The target was a terminase, or one domain of it, with the sequence: MKNDKYLKDKLTKNQIKKINETEDYLTSQIDKENNVEVEKVERYINLLRLFYALDVYIEQSGPITIVKNASQEFVKANPAIAEKNKVSGSLLALEKSFHLDKKAEERRKLEQAKGPDLT

The starting design was a 92-residue minibinder with the sequence: SYEELLEAIKAIAQMVSQGNNARLDLKDVKQLVEAVKRMIKDEESKDDLKEIDKMLKEAEETDDDDELIDKMMKLLNKMISLAKKKIKKANQ

The site comprised two helical stretches of the target and the loop and strands between them. Hydrophobic target residues, including Phe51, Pro63, Ile64, Val75 and Ile81, lay among the charged Asp55, Glu59, Glu73 and Lys84. The binder's first helix ran along the target from Ala77 to Ser88, while its second reached from the target's Asp55 across to the strands. All structures and binding effects described here were inferred by computation, and none was observed experimentally.

## Mutant 1: p.Met15Phe

Our model suggested that p.Met15Phe severely hindered recognition of the target. Met15, in the binder's first helix, had rested against the target's Lys84, but with phenylalanine there the binder could not be placed reliably. A rigid ring may have been too bulky for a space that suited a flexible chain. The starting design was retained.

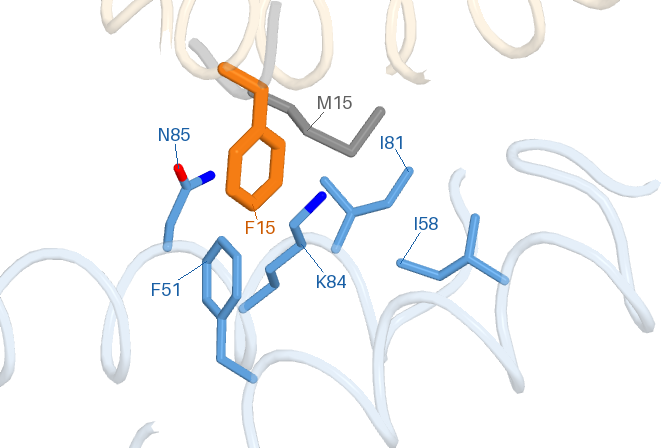
The p.Met15Phe swap, with the old side chain in gray, the new one in orange, and target residues Phe51, Ile58, Ile81, Lys84 and Asn85 in blue. In every panel, a dashed line is a polar contact in that particular model; some don't hold up in repeat predictions, and the text doesn't count them.

## Mutant 2: p.Asp63Glu

The p.Asp63Glu mutant was expected to bind about as well as the starting design. This binder loop position made no lasting contact with the target as either residue, and the swap preserved its charge, so little changed for the interface. It was not kept.

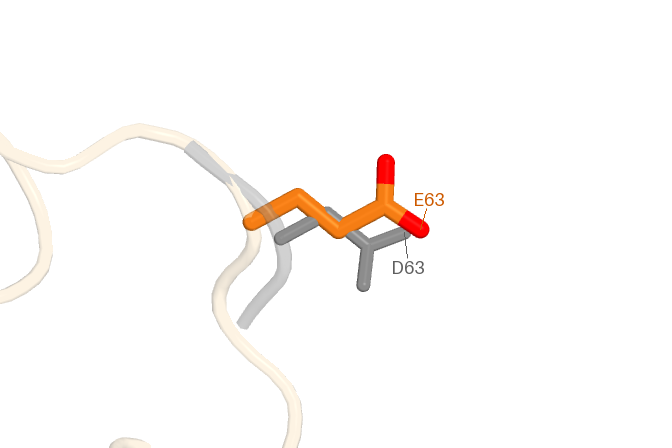
The p.Asp63Glu swap, with no target residue near enough to be drawn.

## Mutant 3: p.Ala8Gly and p.Arg38Trp

The variant carrying p.Ala8Gly and p.Arg38Trp was predicted to engage the target far less strongly than the starting design did. The binder's Ala8 had touched the target's Ala77, and Arg38, in the second helix, had formed a salt bridge with the target's Glu73. No dependable complex emerged, and both swaps were dropped. Glycine can loosen a helix and tryptophan cannot supply a positive charge, so either could have been responsible.

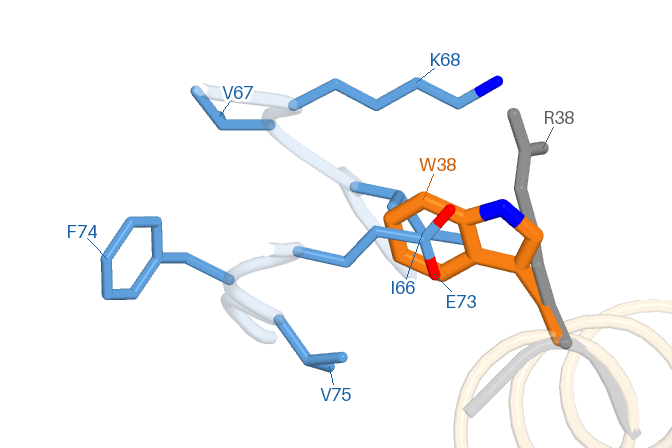
The p.Arg38Trp swap, with the variant laid onto the earlier design's pose, near target residues including Ile66, Lys68, Glu73 and Val75.

## Mutant 4: p.Asp28Thr

Introducing p.Asp28Thr into the binder increased its computed affinity. Both residues lay against the target's Pro63, but further along the second helix the binder's Ala35 now met the target's Val75, and its Met39 reached the target's Phe74. Threonine, uncharged and bearing a methyl group, plausibly suited the nonpolar proline ring better and let the helix settle. This mutant became the best design so far.

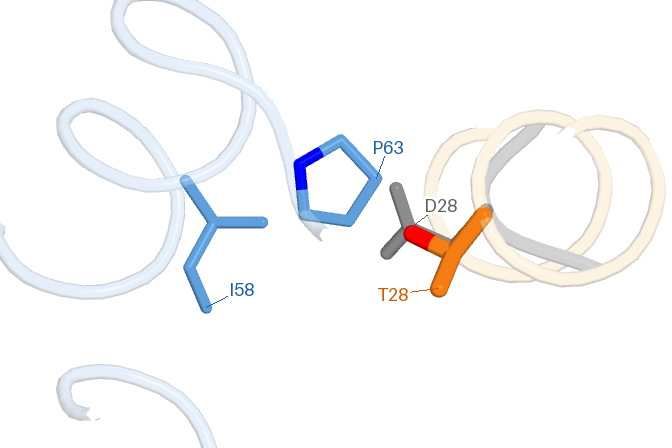
The p.Asp28Thr swap beside target residues Ile58 and Pro63.

## Mutant 5: p.Asn20Asp

In the predictions, p.Asn20Asp seemed to help binding. Asn20, in the loop joining the binder's first two helices, had lain against the target's Phe51 and hydrogen-bonded to its Lys84. Aspartate, similar in size, kept the first contact and turned the second into a salt bridge. That gain apparently outweighed the approach to a like charge on the target's Asp55. The swap was carried forward with p.Asp28Thr.

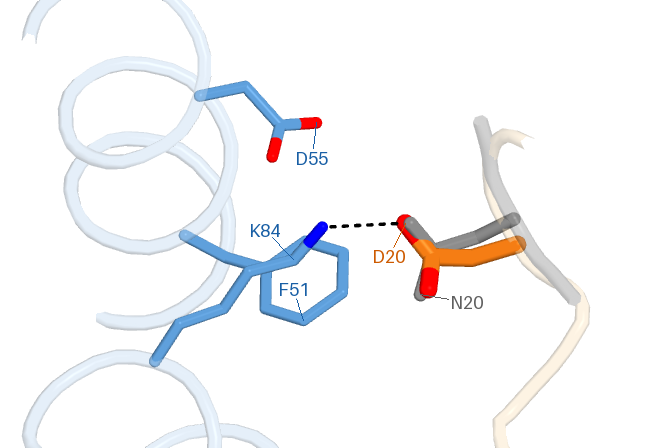
The p.Asn20Asp swap among target residues Phe51, Asp55 and Lys84.

## Mutant 6: p.Gln31Glu

Our model suggested that p.Gln31Glu had little effect on recognition of the target. Glutamate, close to glutamine in shape, preserved the contact between this second-helix position and the target's Pro63. A hydrogen bond from the binder's Asn21 to the target's Asp55 disappeared without evident cost. The swap was not adopted.

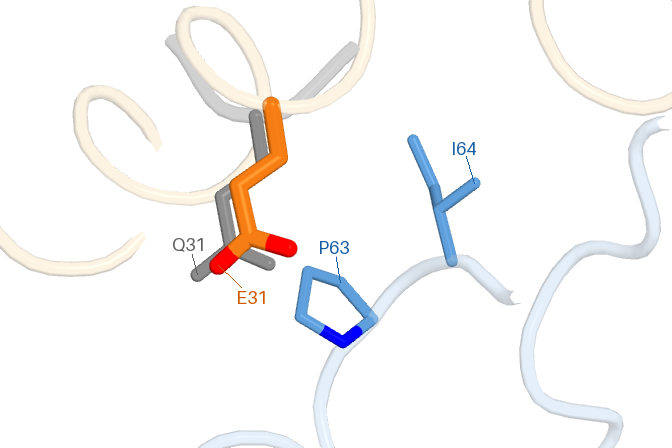
The p.Gln31Glu swap beside target residues Pro63 and Ile64.

## Mutant 7: p.Met15Phe and p.Gln31Leu

The mutant combining p.Met15Phe and p.Gln31Leu was expected to bind much less avidly than the best design so far. In that design, the binder's Met15 nestled against the target's Ile81 and Lys84 and made a backbone hydrogen bond to its Asn85, while the binder's Gln31 touched the target's Pro63. The mutant had no trustworthy binding arrangement and was discarded. Phenylalanine was the likelier cause, given mutant 1, although the effect of leucine was not isolated.

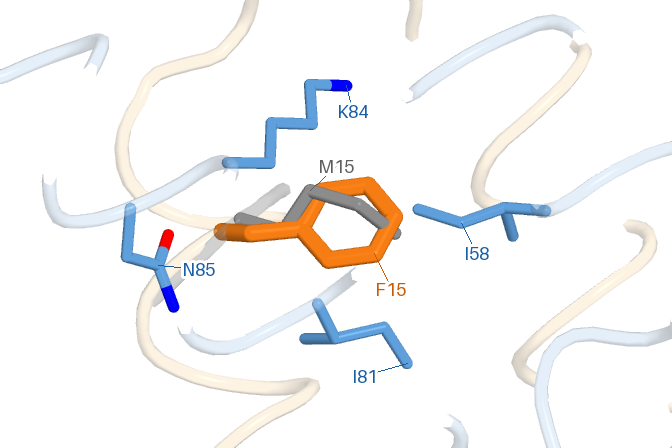
The p.Met15Phe swap of the double mutant, with target residues Ile58, Ile81, Lys84 and Asn85.

## Mutant 8: p.Met15Phe

With p.Met15Phe as its only swap, the modelled binder engaged the target far less strongly than the best design so far did. The contacts of the binder's Met15 with the target's Ile81, Lys84 and Asn85 again gave way to an uncertain placement. Phenylalanine was therefore enough to produce a loss like that of mutant 7, and the binder's Thr28 and Asp20 did not rescue it. Methionine stayed.

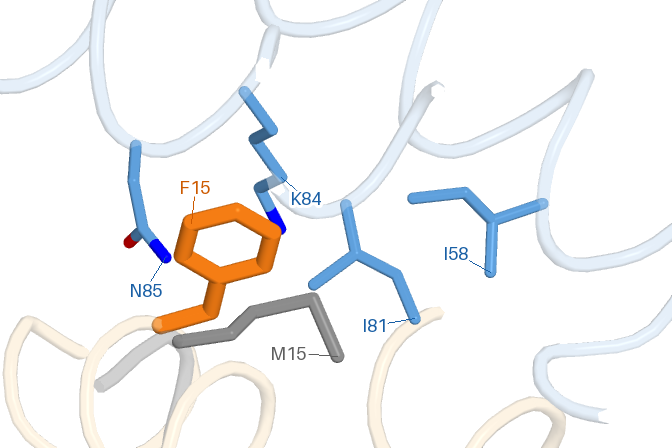
The single p.Met15Phe swap, with target residues Ile58, Ile81, Lys84 and Asn85.

## Mutant 9: p.Met15Ser and p.Arg38Tyr

Introducing p.Met15Ser and p.Arg38Tyr together sharply decreased the predicted affinity. Serine kept the backbone hydrogen bond to the target's Asn85 but no longer reached its Ile81 or Lys84. Tyrosine touched and hydrogen-bonded to the target's Glu73, giving up arginine's salt bridge there and its contact with the target's Ile66, though also removing a positive charge from near the target's Lys68.

Elsewhere, the binder's Ile12 and Met39 parted from the target's Ile81 and Phe74, respectively, while its Gln18 gained a hydrogen bond to the target's Asn85. New hydrogen bonds apparently could not repay the lost packing and charge pairing. The blame could not be divided between the swaps, and neither was kept.

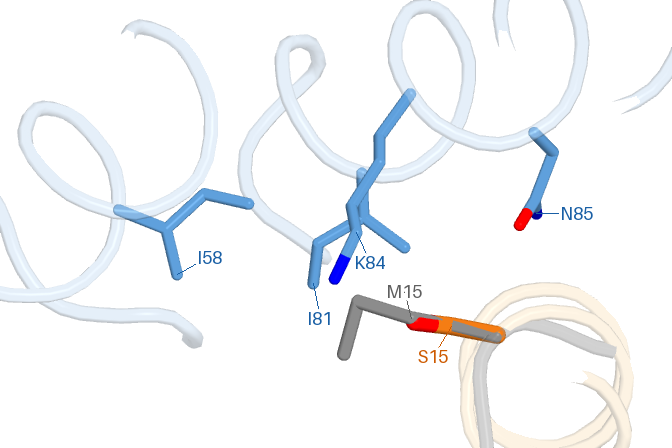
The p.Met15Ser swap, with target residues Ile58, Ile81, Lys84 and Asn85.

## Mutant 10: p.Ala11Asn

The p.Ala11Asn swap appeared to hurt modelled binding. This first-helix position retained its backbone hydrogen bond to the target's Asn85, yet the binder's Asn21 lost its bond to the target's Asp55, and its Met39 left the target's Phe74. A larger side chain so near the target helix may have nudged the whole binder. Alanine was retained.

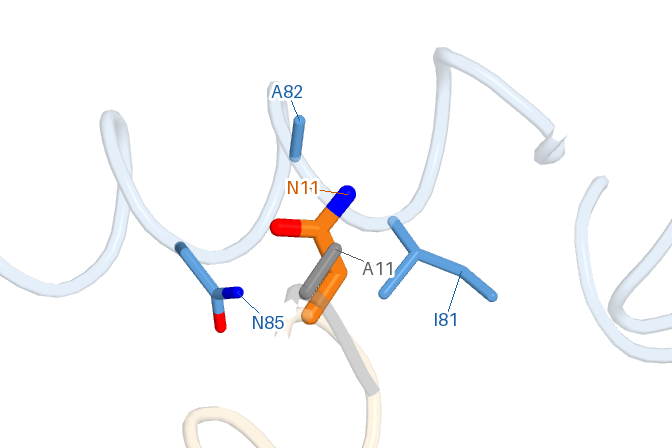
The p.Ala11Asn swap facing target residues Ile81, Ala82 and Asn85.

## Mutant 11: p.Ala8Tyr and p.Ile12Met

Our model suggested that p.Ala8Tyr with p.Ile12Met greatly hindered recognition of the target. The binder's Ala8 and Ile12, a helical turn apart, had sat against the target's Ala77 and Ile81, respectively. The mutant could not be positioned with confidence and was set aside. Crowding by the tyrosine ring was a plausible cause, but the change from branched isoleucine to longer methionine could also have contributed.

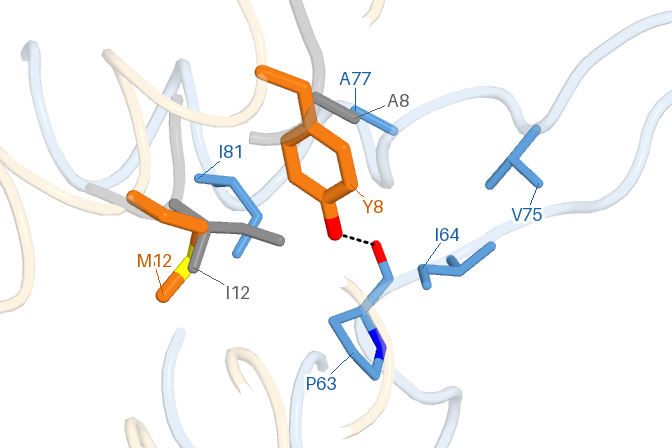
The p.Ala8Tyr and p.Ile12Met swaps, with target residues Pro63, Ile64, Val75, Ala77 and Ile81.

## Mutant 12: p.Met39Leu

The p.Met39Leu mutant was expected to bind less avidly than the best design so far. Met39, in the binder's second helix, had spanned the target's strand residues Phe74 and Val75, whereas leucine reached only Val75. Further away, the binder's Met15 lost touch with the target's Ile81, and its Asp20 drew away from the target's Asp55 and Lys84, breaking the salt bridge. Leucine's shape may thus have altered how the binder sat. The swap was rejected.

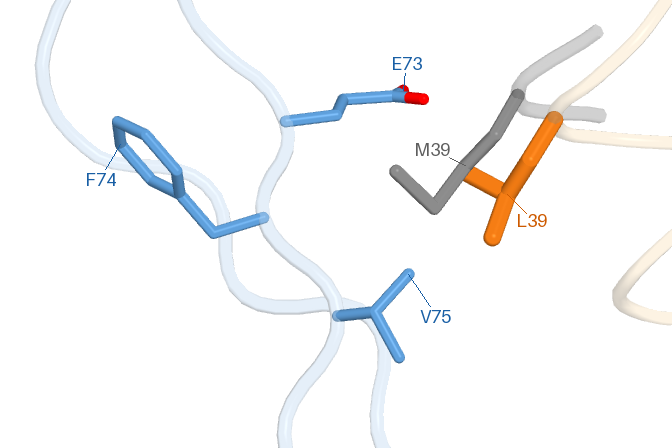
The p.Met39Leu swap beside target residues Glu73, Phe74 and Val75.

## Mutant 13: p.Met39Ile

The p.Met39Ile variant was computed to engage the target about as strongly as the best design so far did. Isoleucine met the target's Glu73 and Val75. The binder's Arg38 also came to lie against that glutamate, while its Ile12 left the target's Ile81. Since isoleucine too gave up the target's Phe74, that loss alone could not explain leucine's penalty. The difference may have lain in the added packing and the survival of the salt bridge at the binder's Asp20. Met39 was kept.

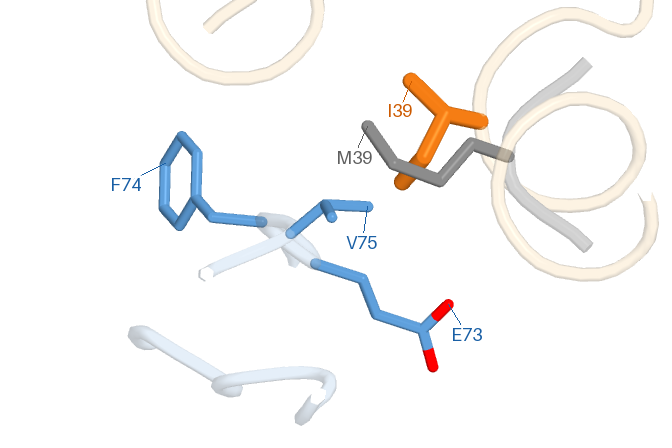
The p.Met39Ile swap beside target residues Glu73, Phe74 and Val75.

## Mutant 14: p.Ala8Ser

Introducing p.Ala8Ser left the binder's predicted affinity essentially unchanged. Serine remained against the target's Ala77 and added a hydrogen bond to its backbone. That bond perhaps only offset the cost of taking a hydroxyl group out of water. The swap was not carried forward.

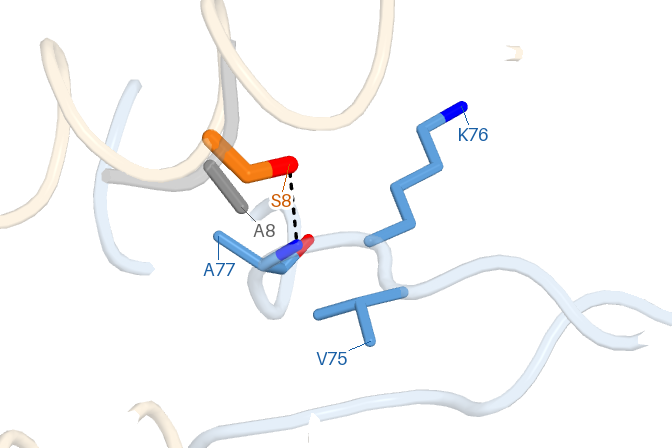
The p.Ala8Ser swap near target residues Val75, Lys76 and Ala77.

## Mutant 15: p.Gln31Ile

The p.Gln31Ile swap seemed neutral for computed binding. Isoleucine kept the contact with the target's Pro63 and extended it to the neighboring Ile64. The extra hydrophobic contact brought no clear benefit, suggesting that this binder position tolerated quite different chemistries. The best design so far stood.

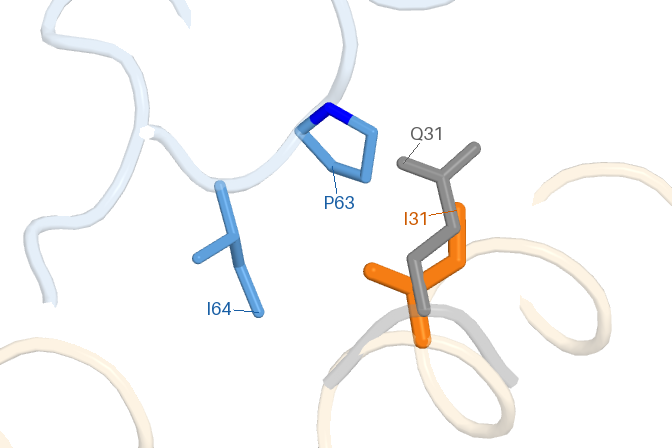
The p.Gln31Ile swap beside target residues Pro63 and Ile64.

## Mutant 16: p.Gln31Glu and p.Ala59Val

Our model suggested that p.Gln31Glu with p.Ala59Val enhanced recognition of the target, and both were kept. The binder's Glu31 still touched the target's Pro63, while position 59, in the binder's third helix, had no persistent target contact before or after. The binder's Leu24 shifted from the target's Glu59 to its Ile58, and the binder's Lys27 gained a hydrogen bond to the backbone of that glutamate. The binder's Ile12 lost contact with the target's Ile81.

Because p.Gln31Glu alone had been neutral in the same background, the gain appeared to require valine, either by itself or together with glutamate. Valine may have adjusted the packing among the binder's helices, but the contacts did not establish a mechanism.

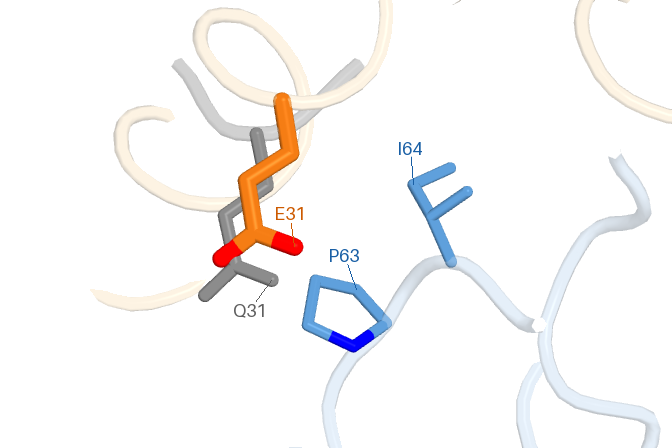
The p.Gln31Glu swap of the double mutant, beside target residues Pro63 and Ile64.

## The final design and what the predictions favored

The best design overall carried p.Asn20Asp, p.Asp28Thr, p.Gln31Glu and p.Ala59Val. It was predicted to bind far better than the starting design, and its interface was modelled with confidence.

Its sequence was: SYEELLEAIKAIAQMVSQGDNARLDLKTVKELVEAVKRMIKDEESKDDLKEIDKMLKEVEETDDDDELIDKMMKLLNKMISLAKKKIKKANQ

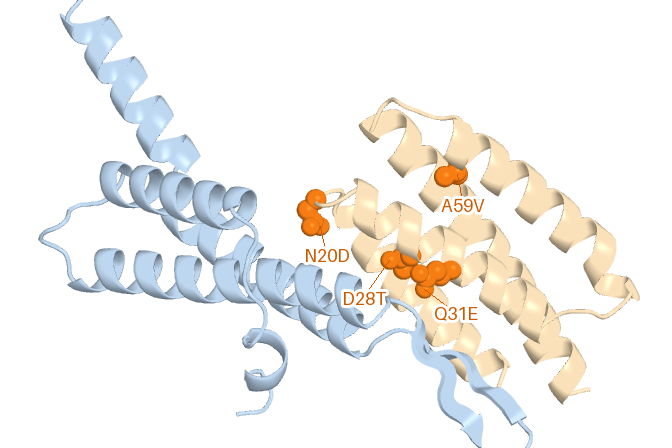
The final complex, with the target in pale blue, the binder in pale orange, and side chains that differ from the start as orange spheres.

In the binder's first helix and the following loop, the predictions favored a small residue at position 11 beside the target's Asn85, a flexible methionine at 15 against the target's Ile81 and Lys84, and an aspartate at 20 to pair with that lysine. In the second helix, they favored threonine over aspartate at 28, against the target's Pro63, and methionine or isoleucine at 39, against its Val75. The binder's Leu24, Leu32 and Ala35 added packing, and its Lys27 and Arg38 paired with the target's Glu59 and Glu73, although none of these was varied alone. Binder position 8 accepted alanine or serine, and position 31 accepted glutamine, glutamate or isoleucine. Away from the interface, the binder's Val59 was favored in the company of Glu31.

The predictions argued most strongly against phenylalanine at binder position 15, and also against asparagine at 11 and leucine at 39. Glycine or tyrosine at 8, methionine at 12, serine at 15 and aromatic residues at 38 appeared only in poorly faring double mutants, so they remained suspect without being individually implicated. Overall, the predictions favored preserving the close fit of the first helix and matching charge and polarity to the neighboring target surface, while an extra contact was not in itself enough.